# A nanobody on the helical surface of ribosomal protein uL29

The surface covered by the binder lay near the N-terminus of the target, large ribosomal subunit protein uL29 from the Microgenomates group. It was mostly helical, with small and aliphatic side chains flanked by charged ones. The binder was a 116-residue nanobody (VHH).

Target sequence: MKSKDLEQLREKNIADLAGLVASKRIEVSRLRAELSIGRVKDLKIVKKARKDLAQIQSVLREEQLASEVK

Starting nanobody: QVQLQESGGGLVQAGGSLRLSCVASGRISSSDAMVWFRQAPGKERKFVAAIIRGYTDYAESVKGRFTISRDNAKNTVHLQMNSLKPEDTAVYYCHSVESYSYNTYWGKGTQVTVSS

Folding the sequences together gives this model.
């Protein structure tokens, strides 16, 4: 994920980030299923989708921790 | 750009069924994920179900009771909710994420109330 995209993520609220996590999670599941049946040939798009998911989850975790500070 | 409108909420007895609909205005690709979230009073929005093309995912608490489906011709996503429980009481939100960007859209929500 590019640094411009990461900056965009850090400006999103927790609800938006939760939505992105849910969307990326089902995208990864779809890509894995399509890879296994030969509809997707390129392993790099699955790896990129998994990396993007992990980065979104990390940003969500950071914002959740920040919202707990009083 | 994309506007989402939910409908189909209401008051229902435990064990009953409701069917929610979400109509999208504007452009939605079949590769865009469509998601249902719900928010109980005083709690965070929680994932319920998602669909991308023909692939579906469900929260464990609704698996086997709820079914998400999509009608691309009508630009509509449905959530069939069966065997409803008081714990399903929440505002249900339709949510869309563009597949090539991180632009996100939320509906205004529809109230579902399940009485015991």
């Amino acid at each position: 994920m590019k640094s411009k995209d990461l900056e965009q993520l850090r400006e999103k609220n927790i609800a938006d980030l939760a939505g992105l996590v849910a969307s990326k999670r089902i995208e990864v599941s779809r890509l894995r299923a399509e890879l296994s049946i030969g509809r997707v040939k390129d392993l790099k798009i699955v790896k990129k989708a998994r990396k993007d998911l992990a980065q979104i989850q990390s940003v969500l975790r950071e914002e959740q921790l920040a919202s707990e500070v009083k | 750009q994309v506007q989402l409108q939910e409908s189909g909420g209401g008051l229902v007895q435990a064990g009953g069924s409701l069917r929610l609909s979400c109509v999208a205005s504007g452009r939605i690709s079949s590769s865009d994920a469509m998601v249902w979230f719900r928010q109980a009073p005083g709690k965070e929005r929680k994932f319920v179900a998602a669909i991308i093309r023909g692939y579906t995912d469900y929260a464990e608490s609704v698996k086997g009771r709820f079914t998400i489906s999509r009608d691309n011709a009508k630009n509509t996503v449905h959530l069939q909710m069966n065997s409803l429980k008081p714990e399903d009481t929440a505002v249900y939100y339709c949510h869309s994420v563009e597949s090539y960007s991180y632009n996100t859209y939320w509906g205004k929500g529809t109230q579902v109330t399940v009485s015991s």

Residues are numbered sequentially along each chain, without an antibody numbering scheme. All structures and binding effects were computed rather than measured, and could be mistaken.

In the starting model, the binder's CDR3 covered the target's N-terminal stretch and reached Ser23, which CDR1 also touched. Framework residues Phe37, Phe47 and Trp106 lay along the target between Ala15 and Ala22, and CDR2 ran from target Arg25 to Glu34. Each trial was built on and compared with the parent, the best design up to that point.

## Trial 1: p.Ala50Glu

What p.Ala50Glu produced was much weaker predicted binding. In the parent, binder Ala50 in CDR2 rested against target Ile26, whereas the variant could not be placed reliably on the target. A larger, charged side chain probably suited this close, nonpolar contact poorly. The swap was dropped.

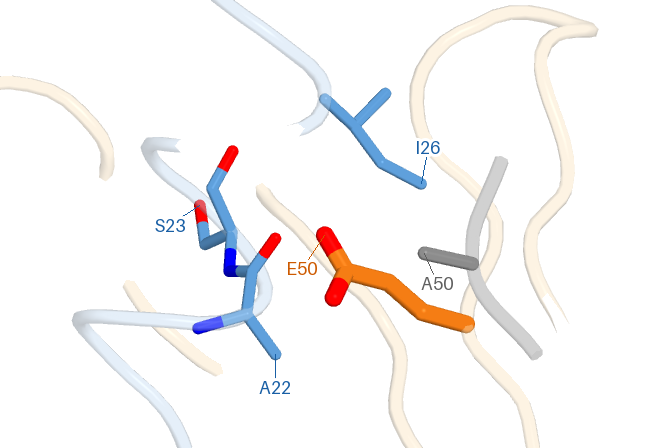
Binder p.Ala50Glu near target Ala22, Ser23 and Ile26, with the old side chain gray, the new one orange and target residues blue. In every panel, a dashed line is a polar contact in that particular model; a bond that most other predictions lack is treated as absent in the text.

## Trial 2: p.Arg53Gln and p.Tyr102Ser

The complex bearing p.Arg53Gln and p.Tyr102Ser was predicted to be far looser than the parent's. Binder Arg53 in CDR2 had formed a salt bridge with target Glu34, close to the like charge of Arg30. Binder Tyr102 in CDR3 had covered target Met1, Asp5, Leu9, Lys12 and Leu20, with a backbone hydrogen bond to Lys12.

The variant sat differently, with Gln53 just grazing target Arg25 and Ser102 grazing Arg32. Losing either the charge pair or the ring could have displaced it. Neither swap was kept.

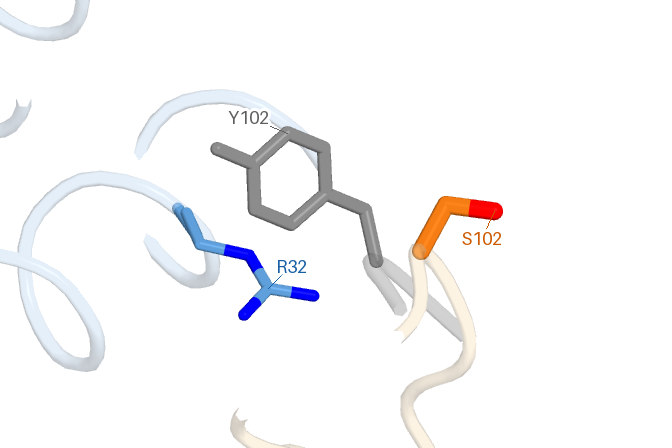
Binder p.Tyr102Ser and target Arg32, with the old binder laid onto the new pose.

## Trial 3: p.Tyr102Leu

Carrying p.Tyr102Leu, the binder was expected to attach more firmly. Leu102 gave up the tyrosine's contacts with target Met1 and Leu20, but kept Asp5, Leu9, Lys12 and the backbone hydrogen bond, and added Gln8. In CDR2, Ile52 gained contact with target Glu27, and Arg53 with Arg30.

A branched aliphatic side chain may have fitted better between Leu9 and the carbon stems of the surrounding polar residues. This variant became the parent.

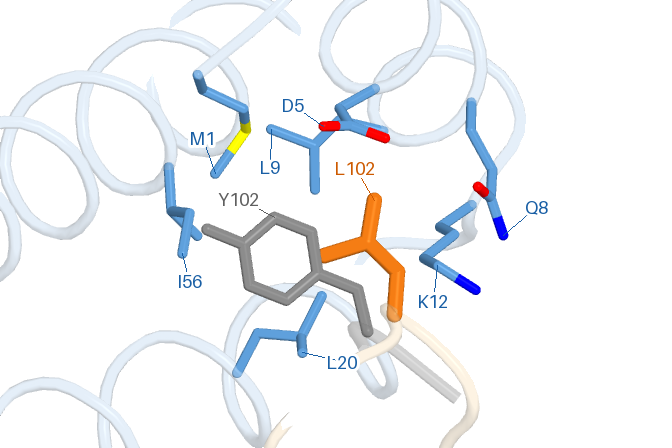
Binder p.Tyr102Leu with target Met1, Asp5, Gln8, Leu9, Lys12, Leu20 and Ile56.

## Trial 4: p.Ala50Leu and p.Ile52Val

With p.Ala50Leu and p.Ile52Val, the modelled association was strongly disfavored relative to the parent. Both CDR2 residues had leaned on target Ile26, and Ile52 had also reached Glu27 and Arg30. No dependable arrangement emerged for the variant.

Leucine, like glutamate earlier, may have been too large for position 50, although the shortening at 52 was not separated from it. The pair was discarded.

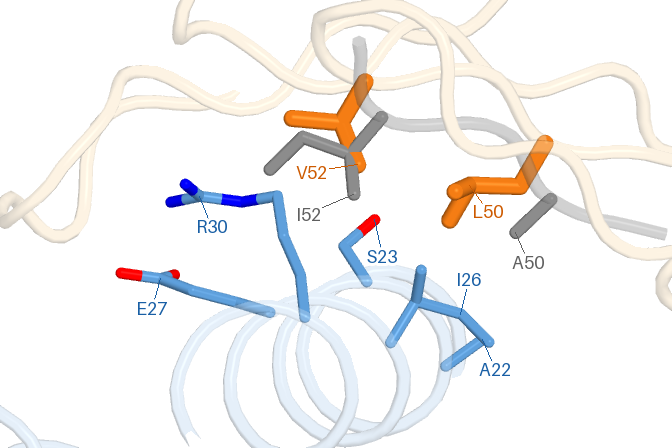
Binder p.Ala50Leu and p.Ile52Val near target Ala22, Ser23, Ile26, Glu27 and Arg30.

## Trial 5: p.Arg53Ser and p.Tyr55Gly

After p.Arg53Ser and p.Tyr55Gly, the binder showed a large loss in predicted affinity. In the parent's CDR2, Tyr55 lay across target Arg30, Ala33 and Glu34. Arg53 touched Arg30 and paired with Glu34, despite the nearby positive charges of Arg30 and Arg39.

The variant found no settled position. Removing both long side chains presumably left the loop little to hold the helix with, and the parent stayed.

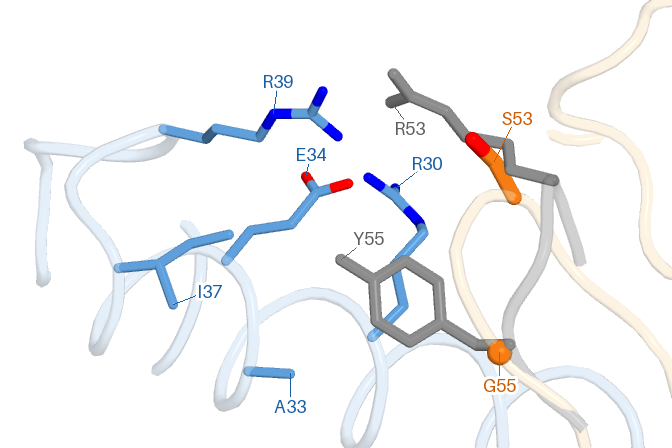
Binder p.Arg53Ser and p.Tyr55Gly near target Arg30, Ala33, Glu34, Ile37 and Arg39, with the variant laid onto the earlier pose.

## Trial 6: p.Tyr55Arg and p.Asn103Glu

The computed outcome of p.Tyr55Arg with p.Asn103Glu was strongly negative for binding. Binder Tyr55 had covered target Arg30, Ala33 and Glu34, while Asn103 in CDR3 had only brushed Gln8. The variant's placement was too uncertain to assign contacts.

Arginine offered length without the aromatic ring, and would have added positive charge near target Arg30. That made it the likelier cause, though Glu103 could have contributed. Both were dropped.

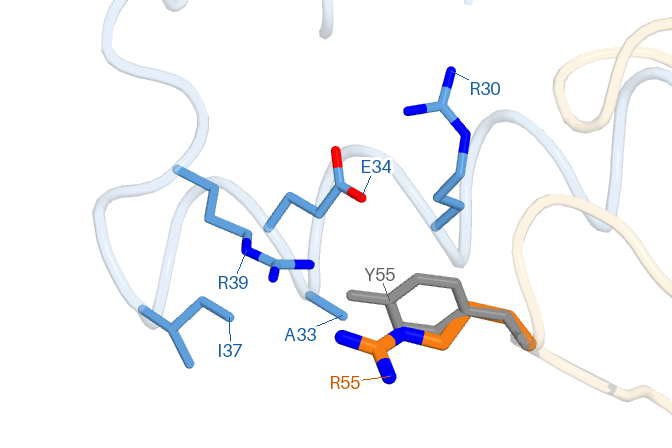
Binder p.Tyr55Arg near target Arg30, Ala33, Glu34, Ile37 and Arg39, with the variant laid onto the earlier pose.

## Trial 7: p.Arg53Asp and p.Tyr55Ala

Together, p.Arg53Asp and p.Tyr55Ala gave much weaker modelled binding. Binder Asp53 lost the salt bridge to target Glu34 and scarcely reached Arg30. Ala55 touched Ile26 in place of the tyrosine's Arg30, Ala33 and Glu34, and binder Ile52 also lost Arg30.

An acid might have been expected to pair with Arg30, but no such bridge appeared. The shorter side chains seemed to loosen CDR2 from this end of the site, and neither was retained.

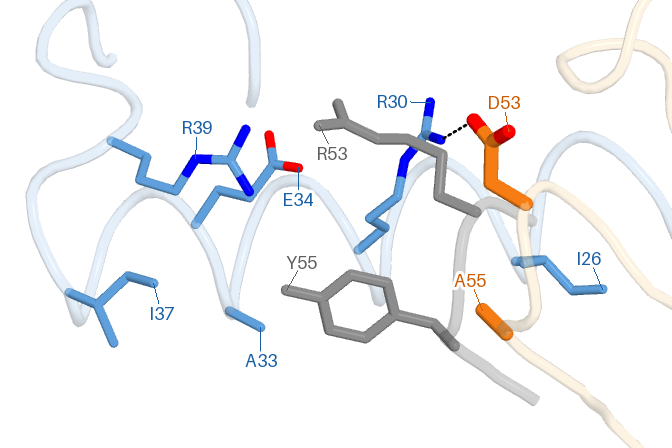
Binder p.Arg53Asp and p.Tyr55Ala with target Ile26, Arg30, Ala33, Glu34, Ile37 and Arg39.

## Trial 8: p.Tyr55Gln

The complex bearing p.Tyr55Gln was predicted to be much looser than the parent's. The binder's tyrosine had spanned target Arg30, Ala33 and Glu34, and without it no credible docking was found.

This swap isolated position 55. Together with the glycine, arginine and alanine variants, it suggested that the helix needed a broad, flat ring against its alanine and the stems of its charged residues. Tyr55 remained.

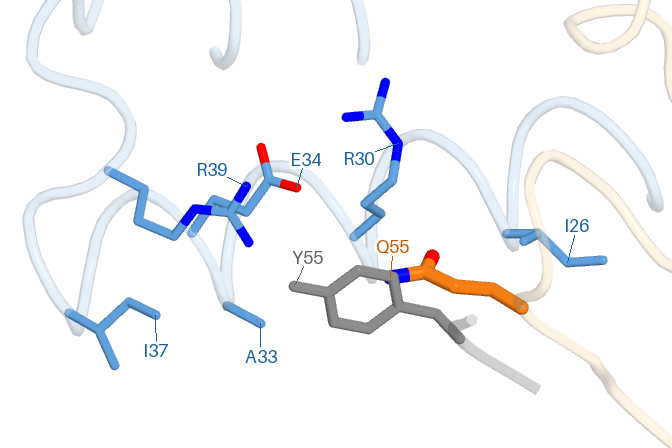
Binder p.Tyr55Gln near target Ile26, Arg30, Ala33, Glu34, Ile37 and Arg39.

## Trial 9: p.Asp57Glu and p.Tyr100Arg

Carrying p.Asp57Glu and p.Tyr100Arg, the binder was predicted to hold the target more firmly. Glu57 in CDR2 touched target Ile26, as Asp57 had. The starting model's salt bridge from position 57 to target Arg25 was seen in neither parent nor variant. In CDR3, neither Tyr100 nor Arg100 made steady contact with the target.

The contacts did not explain the gain or assign it to either swap. Both were carried forward.

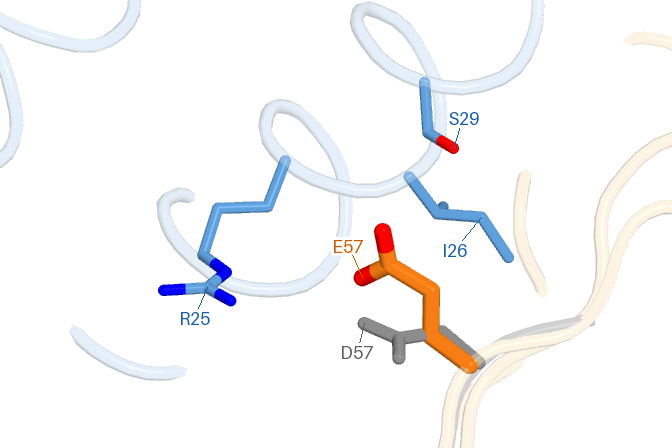
Binder p.Asp57Glu near target Arg25, Ile26 and Ser29.

## Trial 10: p.Arg53Asn and p.Leu102Thr

For p.Arg53Asn with p.Leu102Thr, the computed association was heavily disfavored against the parent. Binder Arg53 had engaged target Arg30 and Glu34, and Leu102 had nestled against Asp5, Gln8 and Leu9, with its backbone bonded to Lys12.

The variant had no well-defined binding mode. Shorter, polar residues may have weakened both ends of the interface at once, and the pair was set aside.

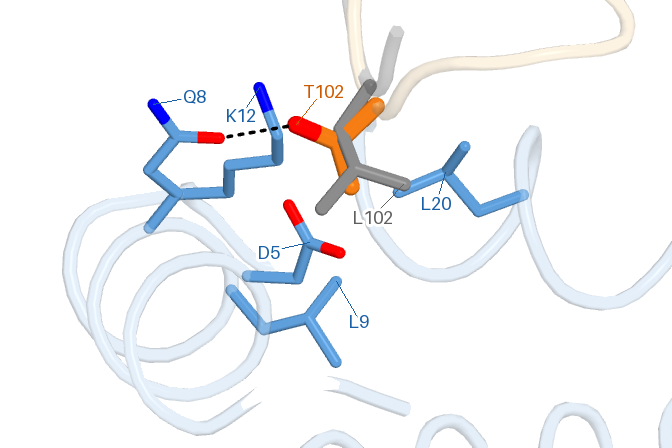
Binder p.Leu102Thr near target Asp5, Gln8, Leu9, Lys12 and Leu20.

## Trial 11: p.Arg53Lys and p.His95Leu

After p.Arg53Lys and p.His95Leu, the binder showed a gain in predicted affinity. Lys53 still lay against the like-charged target Arg30, but lacked the salt bridge to Glu34. Leu95 in CDR3 covered target Gly19, as histidine had. Binder Leu102 regained side contact with Lys12, while Ile52 lost Glu27 and Val97 lost Leu20.

Leucine may have been a better nonpolar cover for the helix surface exposed at glycine, but neither swap was tested alone. The Glu34 bridge was evidently dispensable in this combination, which became the parent.

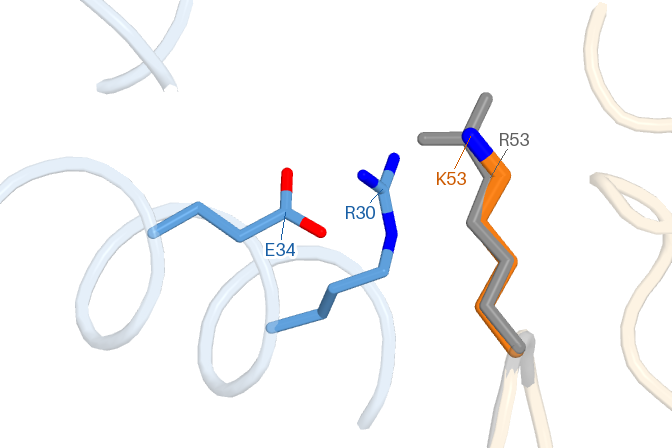
Binder p.Arg53Lys with target Arg30 and Glu34.

## Trial 12: p.Ile51Leu and p.Ile52Val

The computed outcome of p.Ile51Leu with p.Ile52Val was about flat for binding. Binder position 51 only skimmed target Ile26 with either side chain, and Val52 kept Ile26 while losing Arg30.

That valine was tolerated here pointed to Leu50 as the more probable cause of the loss in trial 4. The parent was unchanged.

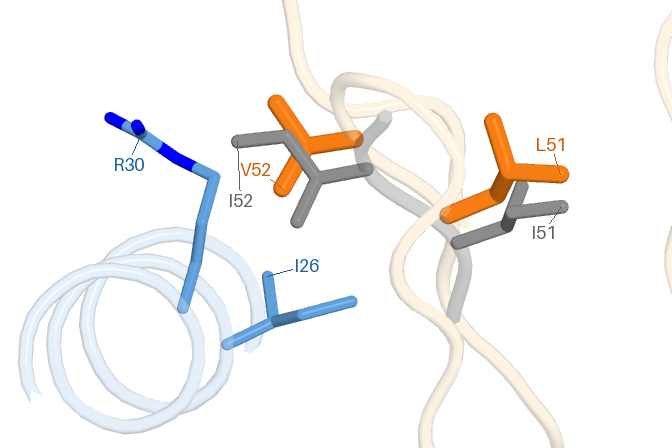
Binder p.Ile51Leu and p.Ile52Val with target Ile26 and Arg30.

## Trial 13: p.Ala33Pro

What p.Ala33Pro produced was essentially unaltered predicted binding. In the binder's CDR1, proline met target Ser23 as alanine had. Binder Ser101 gained a backbone hydrogen bond to target Gln8, while Leu102 lost its packing against Gln8 and Lys12.

Either compact residue seemed to fit, and the CDR3 changes may have offset each other. Alanine was retained.

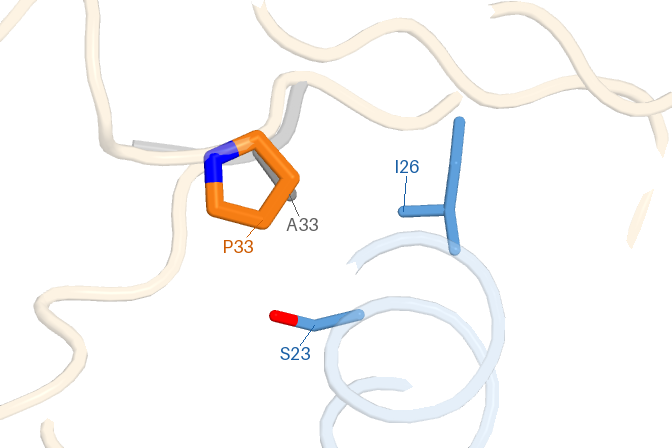
Binder p.Ala33Pro near target Ser23 and Ile26.

## Trial 14: p.Thr104Pro

The complex bearing p.Thr104Pro was modelled as about as tight as the parent's. Binder Thr104 in CDR3 had hydrogen-bonded to target Asp16 and touched Leu20, whereas proline, which has no donor, simply rested on Asp16. Binder Ile52 recovered Glu27 and Val97 recovered Leu20, while Leu102 lost packing against Lys12.

The hydrogen bond was apparently either modest in value or compensated for. The swap was not adopted.

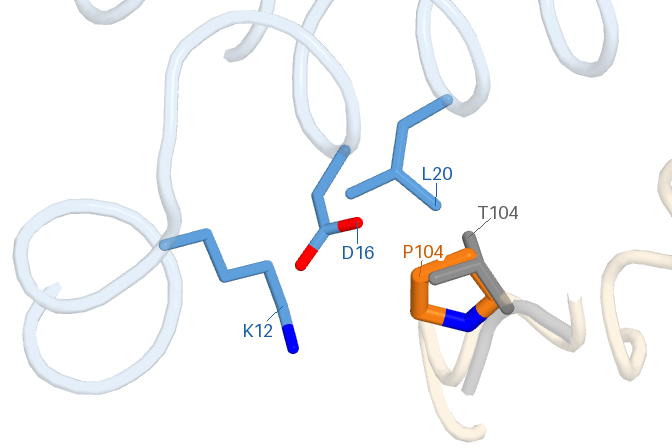
Binder p.Thr104Pro near target Lys12, Asp16 and Leu20.

## Trial 15: p.Ile52Tyr and p.Leu102Ile

Carrying p.Ile52Tyr and p.Leu102Ile, the binder was expected to attach with roughly equal firmness. Tyr52 kept target Ile26 and Arg30 and added Glu27. Ile102 preserved the leucine's contacts, including the backbone bond, and added target Leu20. Binder Tyr55 gained Ile26 but lost Glu34.

Both sites appeared to accept another sizeable hydrophobic residue, though the extra contact brought no net benefit. The parent stayed.

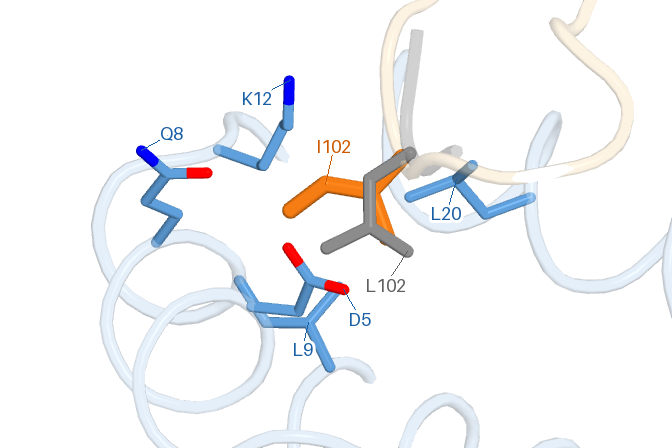
Binder p.Leu102Ile with target Asp5, Gln8, Leu9, Lys12 and Leu20.

## Trial 16: p.Leu102Asp and p.Asn103Ser

With p.Leu102Asp and p.Asn103Ser, the predicted association was far less favorable than the parent's. The binder shifted to another pose. Asp102 left the leucine's site around target Leu9 and Lys12, lay against Arg32 with a backbone hydrogen bond, and formed a salt bridge with target Arg50. Ser103 had no steady partner, where asparagine had brushed Gln8.

The new charge pair did not rescue the design. As with serine and threonine, losing hydrophobic bulk at 102 was a plausible cause, although each came with a second swap. Both edits were dropped.

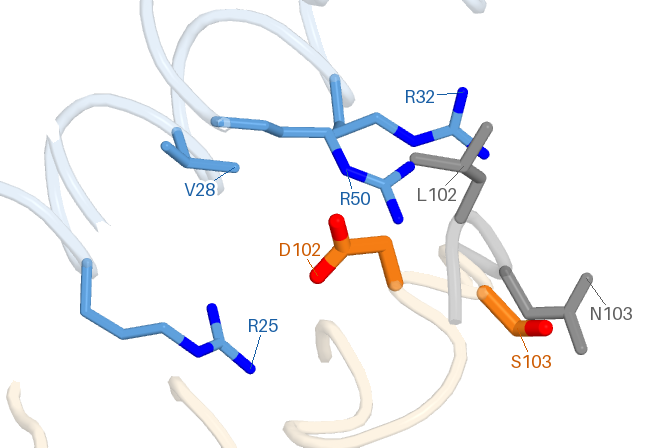
Binder p.Leu102Asp and p.Asn103Ser with target Arg25, Val28, Arg32 and Arg50, with the old binder laid onto the new pose.

## The resulting design

The best design came from trial 11 and carried p.Arg53Lys, p.Asp57Glu, p.His95Leu, p.Tyr100Arg and p.Tyr102Leu. Its interface was modelled with confidence, and its predicted binding was far better than that of the start.

Final nanobody: QVQLQESGGGLVQAGGSLRLSCVASGRISSSDAMVWFRQAPGKERKFVAAIIKGYTEYAESVKGRFTISRDNAKNTVHLQMNSLKPEDTAVYYCLSVESRSLNTYWGKGTQVTVSS

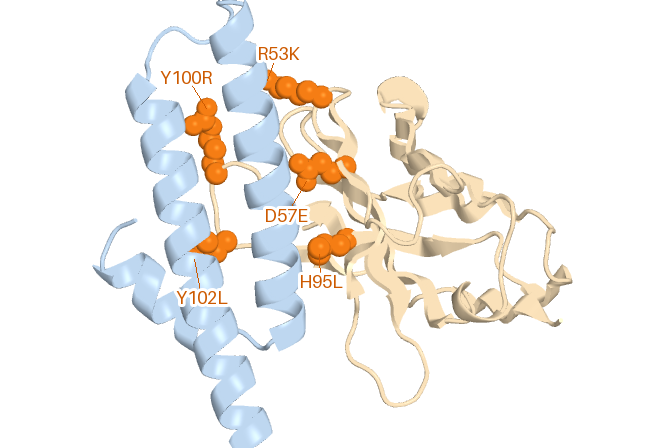
The whole final complex, with the target pale blue, the binder pale orange and side chains that differ from the start as orange spheres.

## What this target wants from a binder

The predictions favored hydrophobic support at both ends of the site. At one end, binder position 102 did best with leucine against target Asp5, Gln8, Leu9 and Lys12, and isoleucine appeared comparable. At the other, Tyr55 lay over target Arg30, Ala33 and Glu34, and no tested replacement served. Beside it, a long basic residue at 53 was favored, with or without a salt bridge.

In the middle, the models preferred a small residue at binder position 50 against target Ile26, while position 52 accepted valine, isoleucine or tyrosine. Leu95 over target Gly19, Glu57 and Arg100 belonged to favorable pairs, without individual credit. Binder positions 33 and 104 tolerated proline. Framework Phe37, Phe47 and Trp106, along with Val97 in CDR3, lined the target helix but were never varied.

The predictions argued against enlarging position 50, removing the ring at 55, or placing short polar residues at 53 or 102, although those last substitutions were only tested in pairs.